Biochemist: An exposed phenylalanine sits on a helix of our target, the ribonuclease P protein component from Bacteroidota, facing a nanobody binder.

Target: MSFSYPKKEKLKSQKLIEKLFSEGKSIGAYPLRIVYLKSNFEDDTRFKTGVSVSKRNFKNAVDRNHIKRLLREAYRLNKAVYFNNILSSYALMILYIGKDGTDFESINTKMKDLLDAFSKKVSETK

Starting nanobody: QVQLQESGGGLVQAGGSLRLSCAKSGRTLSRYTVGWFRQAPGKEREFVAAIYARNGSTNYADSVKGRFTILRDKGMNTAYLQMNSLEPEDTAVYYCAAQRINIADMSFDEFWGQGTQVTVSS

Predicted starting complex, target first:
């Protein structure tokens, strides 16, 4: 089971990010939301994932970057457990929609809930 | 404090047309990707159409291609969904959403409308 989050799995394409935000479906586990769009990638990558934090709720870039690091760490530690039965490829954006500061334990708990819900939803609809 | 306001919904006969509007109070939508979504009773909310902020490209769900057109008024802060050749299956609550992602710092803004009912009778 891999805990890595390599560059090829990071969502960086501006065009794909914009498409994801306009067409993607979402599932919430407050204070987290995942936006997802079924995609095809040229390499063997099955998931390209980004993280984002509300600028309205966190005006300070340092605070947003701190939360983004927590999101990335929780995602990295949990993705393999929840993605093993997903057959299709997806572009993903994990959003922090909470209004208050947070810590790793809180985010990690909700990341498990979020990724479990995502996995169940997309495995049902093949 | 008003985020997005939809208008133009209502009752129409099959084969008819409606134009939905989506406006953001006090600001333009020119820098936002605008999407329309709909939710029929007992179904999940589904994508209908989008117009992308940066290049103005559009995308449509297969079920509405050729019948619906998404437009943006460059001089005003309004997006439209022109719906032609309406079918009873188009009956739903229609929501607009405006989203902006800043890739340089990976922050986002997001606004949704309250929804407007579209009912298409036989």
């Amino acid at each position: 089971m891999s805990f890595s989050y390599p560059k090829k799995e990071k969502l960086k394409s501006q065009k794909l990010i914009e498409k994801l935000f306009s067409e993607g479906k979402s599932i919430g586990a407050y204070p987290l939301r995942i936006v997802y769009l079924k995609s095809n990638f040229e390499d063997d990558t099955r998931f390209k994932t980004g993280v984002s934090v509300s600028k309205r709720n966190f005006k300070n870039a340092v605070d947003r970057n701190h939360i983004k690091r927590l999101l990335r760490e929780a995602y990295r530690l949990n993705k393999a457990v929840y993605f093993n039965n997903i057959l299709s490829s997806y572009a993903l954006m994990i959003l922090y929609i909470g209004k208050d500061g947070t810590d790793f334990e809180s985010i990690n708990t909700k990341m498990k809930d979020l990724l479990d819900a995502f996995s169940k939803k997309v495995s049902e609809t093949k | 404090q008003v985020q997005l306001q939809e208008s133009g919904g209502g009752l129409v006969q099959a084969g008819g047309s409606l134009r939905l509007s989506c406006a953001k109070s006090g600001r333009t939508l020119s820098r936002y990707t605008v999407g329309w979504f709909r939710q029929a009773p007992g179904k999940e909310r589904e994508f209908v159409a989008a117009i992308y902020a940066r290049n103005g490209s559009t995308n449509y769900a297969d079920s509405v291609k050729g019948r619906f057109t998404i437009l943006r008024d460059k001089g005003m802060n309004t997006a439209y969904l022109q719906m032609n050749s309406l079918e009873p299956e188009d009956t739903a609550v229609y929501y607009c959403a405006a989203q902006r992602i800043n890739i340089a710092d990976m922050s986002f803004d997001e606004f949704w409308g309250q929804g407007t009912q579209v009912t298409v009778s036989s």

Structural biologist: Structures and outcomes alike are computed, with binding judged from models rather than measured. Numbering is sequential along each chain, not an antibody scheme.

Biochemist: Do binder replacements aspartate 105 to tyrosine and serine 107 to isoleucine strengthen the predicted hold?

Structural biologist: No, it gets far weaker, with no reliable pose. In CDR3, Asp105 forms salt bridges with target Lys55 and Arg64, and Ser107 touches Lys55. Bulky, uncharged replacements probably suit this basic patch poorly.

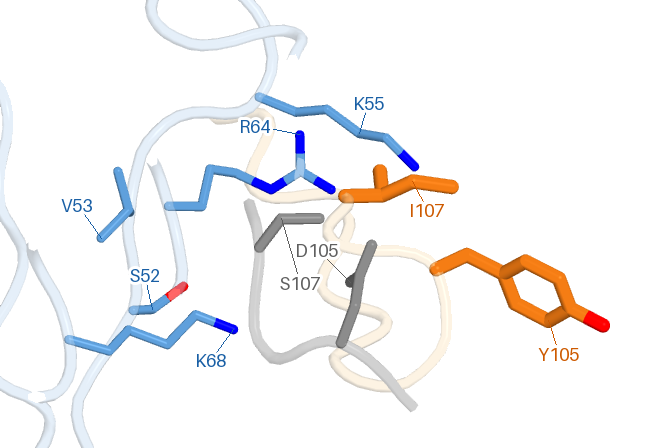
Replacements at 105 and 107 near target Lys55, Arg64 and Lys68, with old side chains gray, new ones orange and target residues blue. Here and below, any dashes link polar atoms that lie close in one sampled model; the discussion ignores those that don't recur across predictions.

Biochemist: Is modelled binding better with alanine 50 to serine and aspartate 105 to lysine?

Structural biologist: No, worse, and the pose is uncertain. Ala50 in CDR2 only grazes target Ser22, so I suspect repulsion between Lys105 and the basic patch.

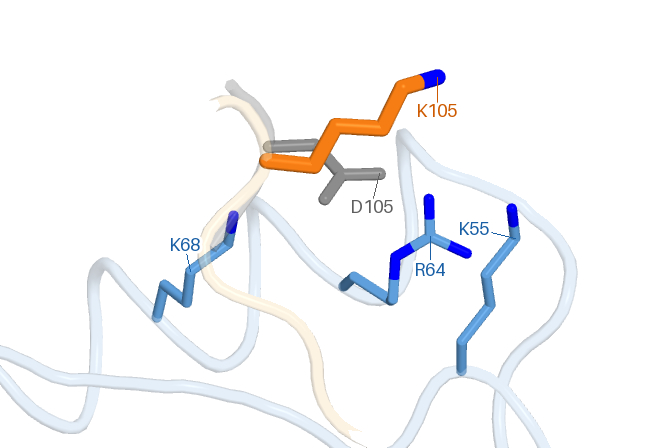
Aspartate 105 to lysine, with target Lys55, Arg64 and Lys68.

Biochemist: Are methionine 106 to valine and aspartate 109 to glutamate a predicted improvement?

Structural biologist: No, a step backward, without a dependable pose. Met106 pairs its backbone with target Val53 and reaches Met93, which short, branched valine may not manage. Asp109 hardly contacts the target.

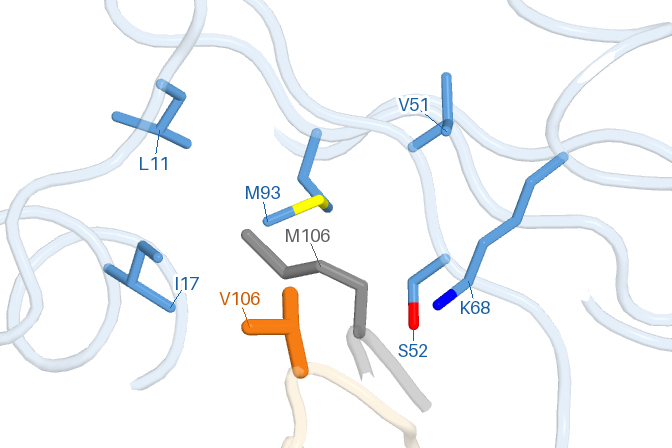
Methionine 106 to valine, with target Ser52, Lys68 and Met93.

Biochemist: With asparagine 59 to aspartate and phenylalanine 108 to tyrosine, would you expect stronger or weaker binding?

Structural biologist: Far weaker, with no convincing pose. Asn59 hydrogen-bonds to target Glu23, which aspartate could repel. Phe108 nestles against target Phe21, Leu95 and the Ser52–Ser54 strand, where a hydroxyl may not fit.

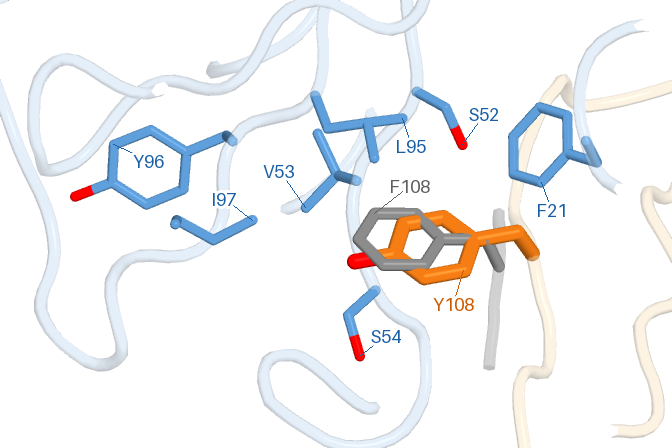
Phenylalanine 108 to tyrosine, with target Phe21, Val53 and Leu95.

Biochemist: Do tyrosine 52 to lysine and glutamine 99 to phenylalanine weaken or strengthen predicted binding?

Structural biologist: They strengthen it, making this mutant the parent. In CDR2, Lys52 keeps target Ser22 but gives up Lys19 and the hydrogen bond to Glu23. In CDR3, Phe99 trades a hydrogen bond to target Phe21's backbone for packing against both Phe21 and Leu95, and that nonpolar contact may outweigh the losses.

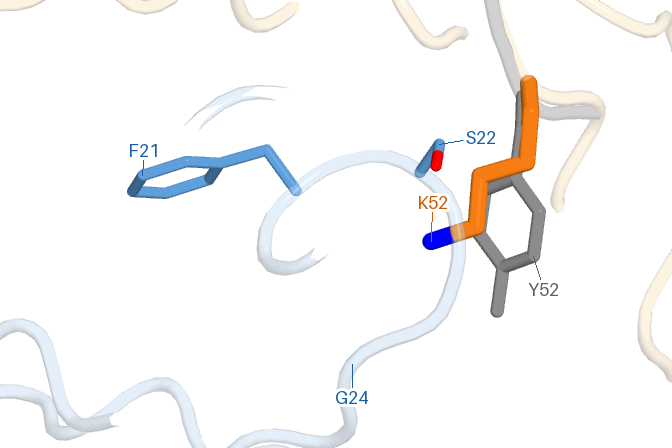
Tyrosine 52 to lysine, with target Phe21 and Ser22.

Biochemist: How do phenylalanine 99 to tyrosine and aspartate 105 to serine look in the models?

Structural biologist: Poor; binding deteriorates. Tyr99 shifts from target Leu95 to Ser22. Ser105 keeps the backbone hydrogen bond to target Lys68 but loses the salt bridges, a plausible cost.

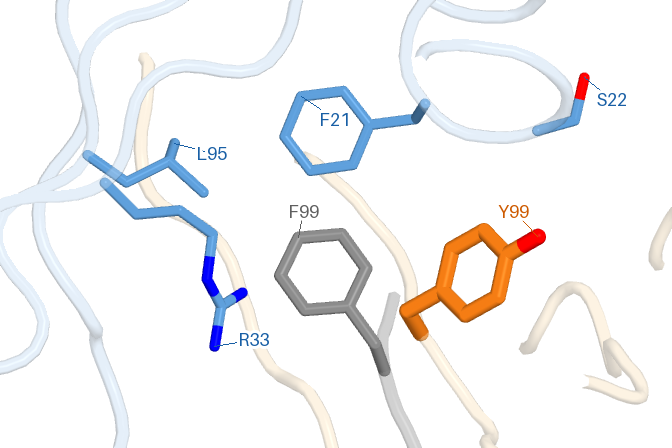
Phenylalanine 99 to tyrosine, with target Phe21, Ser22 and Leu95.

Biochemist: Do lysine 52 to phenylalanine and phenylalanine 99 to leucine tighten the computed grip?

Structural biologist: No, it loosens greatly, and no trustworthy pose emerges. Leucine may cover target Phe21 less well, and Phe52 offers nothing polar near Ser22, but I cannot separate them.

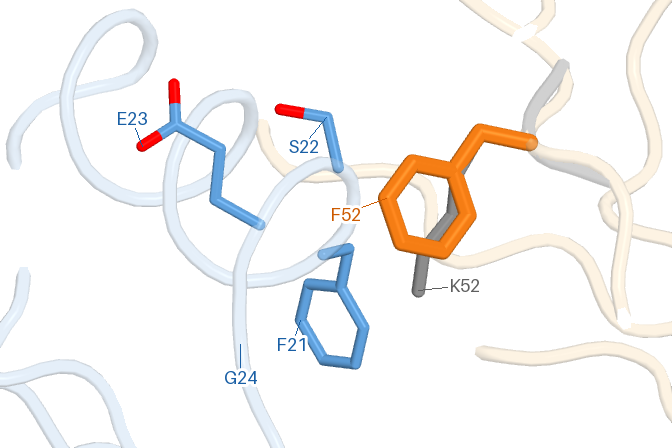
Lysine 52 to phenylalanine, with target Phe21, Ser22 and Glu23.

Biochemist: Is predicted binding better with lysine 52 to tyrosine, arginine 54 to tyrosine, asparagine 55 to aspartate and isoleucine 101 to tyrosine?

Structural biologist: Yes, better, and all are carried forward. Tyr52 regains target Lys19 and Glu23. Tyr54 swaps a salt bridge with target Glu18 for a backbone hydrogen bond and rests on Gln14 and Lys15, while Asp55 skims Lys15. Tyr101 keeps target Ile17 and Phe21, adding Met93 and a backbone hydrogen bond to Gln14. Broader coverage of the helix may explain the gain.

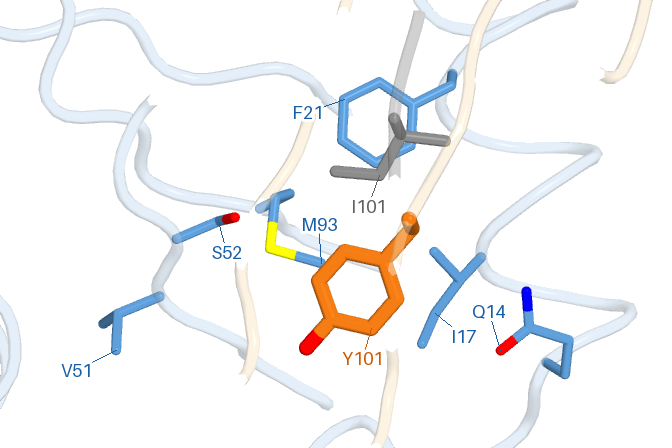
Isoleucine 101 to tyrosine, with target Gln14, Ile17, Phe21 and Met93.

Biochemist: Are asparagine 102 to aspartate and aspartate 109 to glutamate expected to improve on that parent?

Structural biologist: Yes, an improvement, and the new parent. The contacts do not explain it: both CDR3 residues merely brush target Lys55, and binder Asp105 loses its bridge to that lysine. Extra negative charge near a basic surface might help.

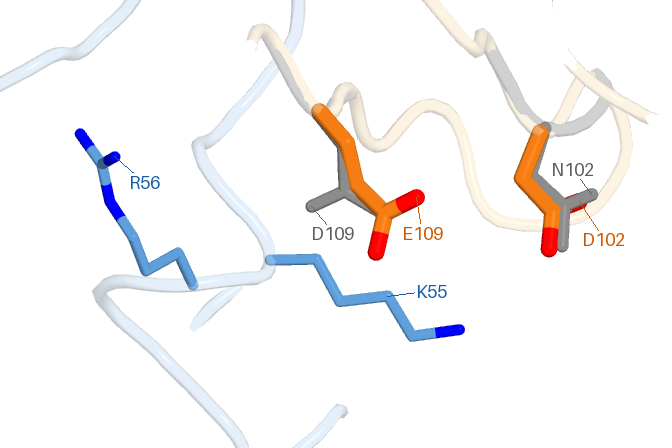
Aspartate 109 to glutamate and asparagine 102 to aspartate, with target Lys55 and Arg56.

Biochemist: Would tyrosine 101 to isoleucine and serine 107 to threonine make a stronger or weaker binder in the models?

Structural biologist: Weaker. Thr107 adds contact with target Arg64, but Ile101 loses Met93 and Gln14, suggesting that tyrosine's reach matters.

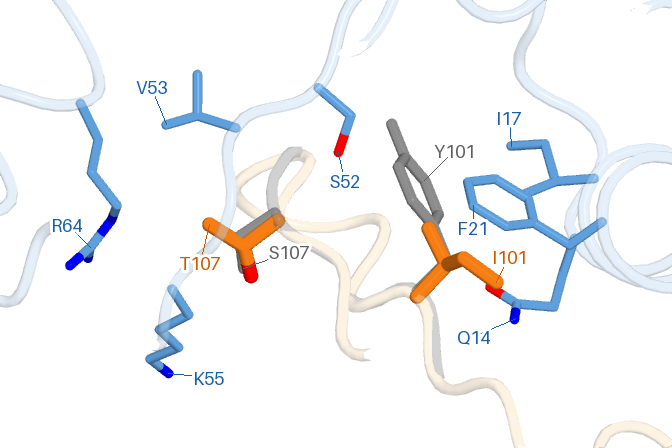
Tyrosine 101 to isoleucine and serine 107 to threonine, with target Gln14, Phe21, Lys55 and Arg64.

Biochemist: Do threonine 33 to alanine and aspartate 105 to glutamate weaken or strengthen computed binding?

Structural biologist: They weaken it, although Glu105 bridges to target Lys55 as well as Arg64. Ala33 in CDR1 cannot keep threonine's hydrogen bond to target Glu18, and binder Phe108 slips off Phe21. Either loss could matter.

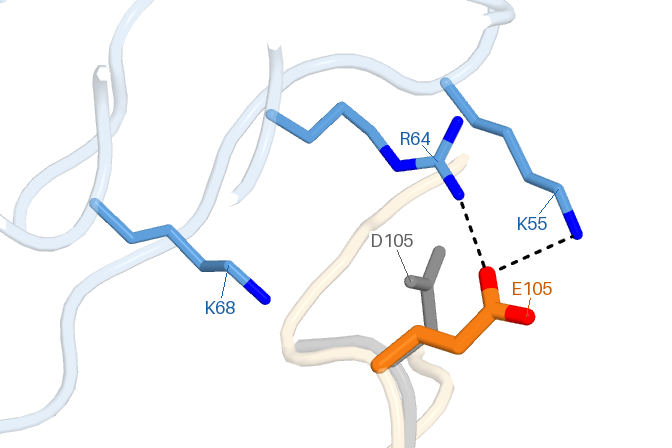
Aspartate 105 to glutamate, with target Lys55, Arg64 and Lys68.

Biochemist: How does the prediction look for tyrosine 52 to asparagine and tyrosine 54 to phenylalanine?

Structural biologist: Very poor; binding deteriorates sharply. Asn52 hydrogen-bonds to target Glu18's backbone and Ser22 but abandons Lys19 and Glu23. Phe54 leaves target Gln14 and Lys15 for Glu18. The new bonds apparently cannot replace the tyrosines' packing.

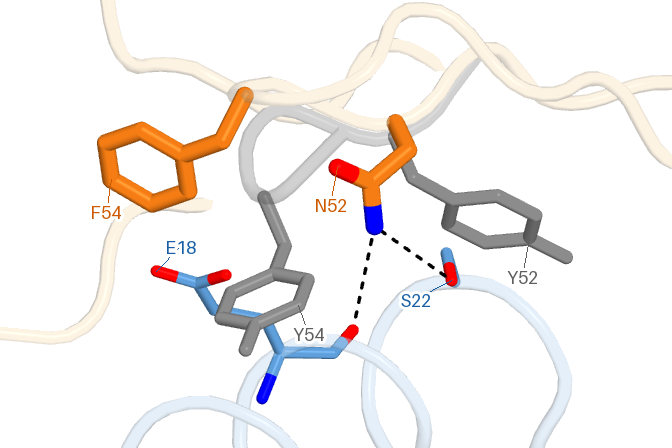
Tyrosine 52 to asparagine and tyrosine 54 to phenylalanine, with target Glu18 and Ser22.

Biochemist: Do threonine 33 to glycine, aspartate 105 to tryptophan, serine 107 to isoleucine and glutamate 110 to tyrosine strengthen the modelled hold?

Structural biologist: No, it gets much weaker, and the pose is unresolved. Thr33, Asp105 and Glu110 supply polar links to target Glu18, Arg64 and Arg33 respectively, and removing them together probably costs too much.

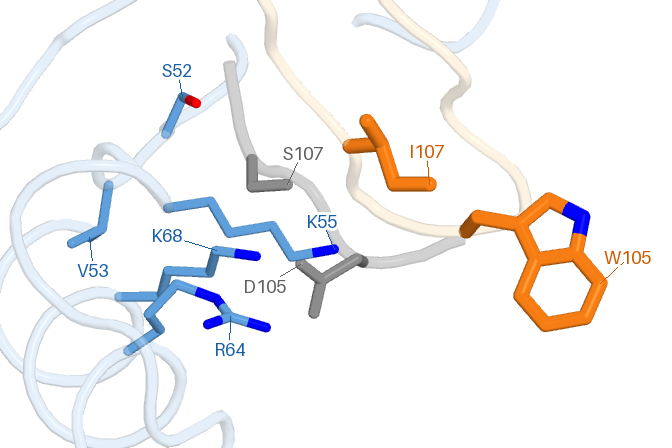
Serine 107 to isoleucine and aspartate 105 to tryptophan, with target Lys55, Arg64 and Lys68.

Biochemist: Is expected binding better with aspartate 105 to serine and serine 107 to arginine?

Structural biologist: No, far worse. The bridge to target Arg64 disappears, and Arg107 puts positive charge beside Lys55 and Arg64. Repulsion may be why binder Phe108 loses backbone bonds to target Ser52 and Val53.

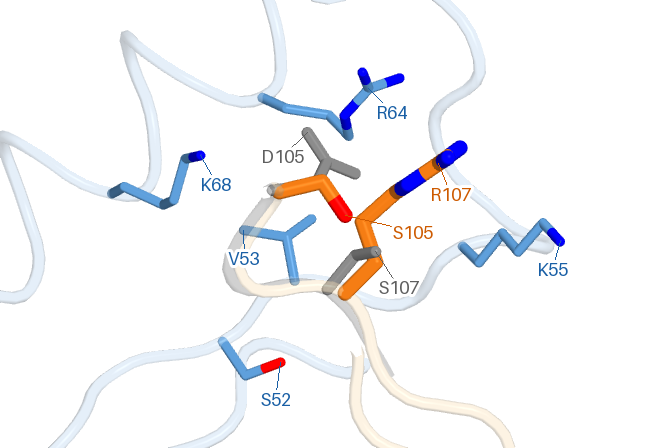
Serine 107 to arginine and aspartate 105 to serine, with target Val53, Lys55 and Arg64.

Biochemist: Are tyrosine 54 to threonine, phenylalanine 99 to asparagine, serine 107 to asparagine and phenylalanine 108 to leucine a predicted improvement?

Structural biologist: No, a long step backward. Thr54 and Asn107 add hydrogen bonds to target Glu18 and Lys55's backbone. But Asn99 scarcely reaches target Phe21, and Leu108 keeps only Phe21, losing Leu95 and the strand pairing. The missing rings are likely causes.

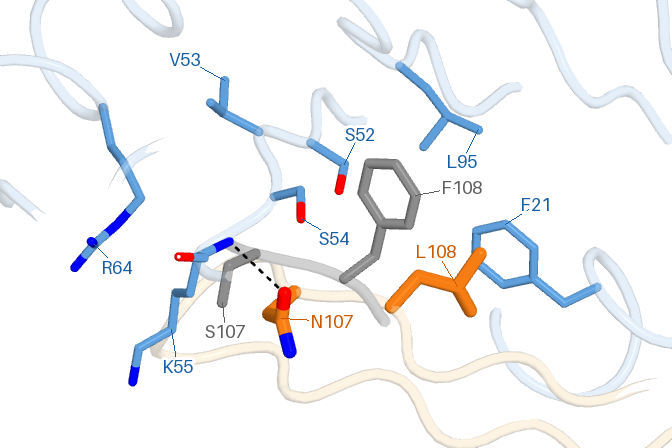
Phenylalanine 108 to leucine and serine 107 to asparagine, with target Phe21, Val53, Lys55 and Leu95.

Biochemist: With aspartate 102 to glutamate and aspartate 105 to glutamate, is computed binding stronger or weaker?

Structural biologist: Weaker, so the parent stays. Glu105 keeps target Arg64 and Lys68, and Glu102 loses only a faint touch on Lys55, so the contacts explain little. Longer side chains may cost more to hold in place.

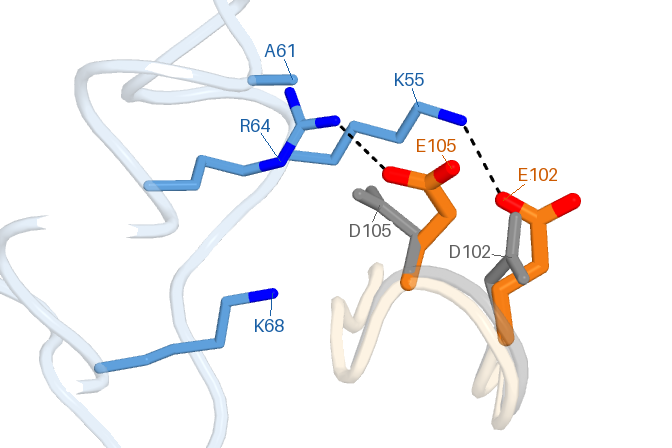
Aspartate 105 to glutamate and aspartate 102 to glutamate, with target Lys55, Arg64 and Lys68.

Biochemist: Which design comes out best?

Structural biologist: That parent, with a confident interface and far better predicted binding than the start. Its new residues are Tyr54, Asp55, Phe99, Tyr101, Asp102 and Glu109.

Final nanobody: QVQLQESGGGLVQAGGSLRLSCAKSGRTLSRYTVGWFRQAPGKEREFVAAIYAYDGSTNYADSVKGRFTILRDKGMNTAYLQMNSLEPEDTAVYYCAAFRYDIADMSFEEFWGQGTQVTVSS

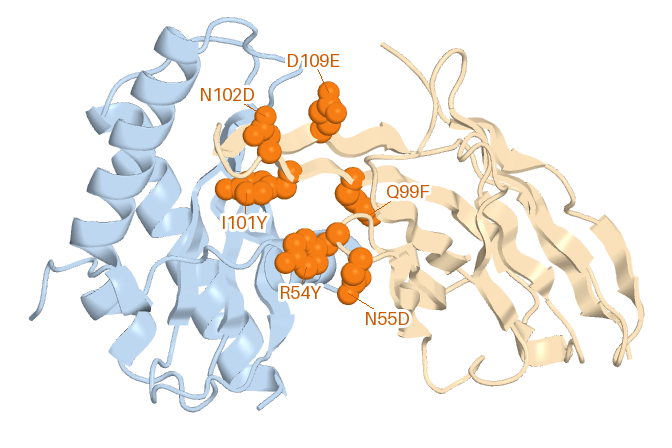
The final complex, target pale blue and binder pale orange, with side chains that differ from the start as orange spheres.

Biochemist: What does this target want from a binder?

Structural biologist: Replacements always come in groups, so individual roles are inferred. The predictions favor binder rings around target Phe21, from Phe99, Tyr101 and Phe108, with the backbones of Met106 and Phe108 paired to the strand at Val53. They favor Tyr52 and Tyr54 along the helix, Thr33 bonding to target Glu18, and Asn59 to Glu23. Basic target residues suit acidic partners: Asp105 for Arg64, Glu110 for Arg33 and Asp55 for Lys15. They disfavor positive charge or bulk at binder positions 105 and 107, lengthening Asp105, and trading the interface rings for smaller side chains.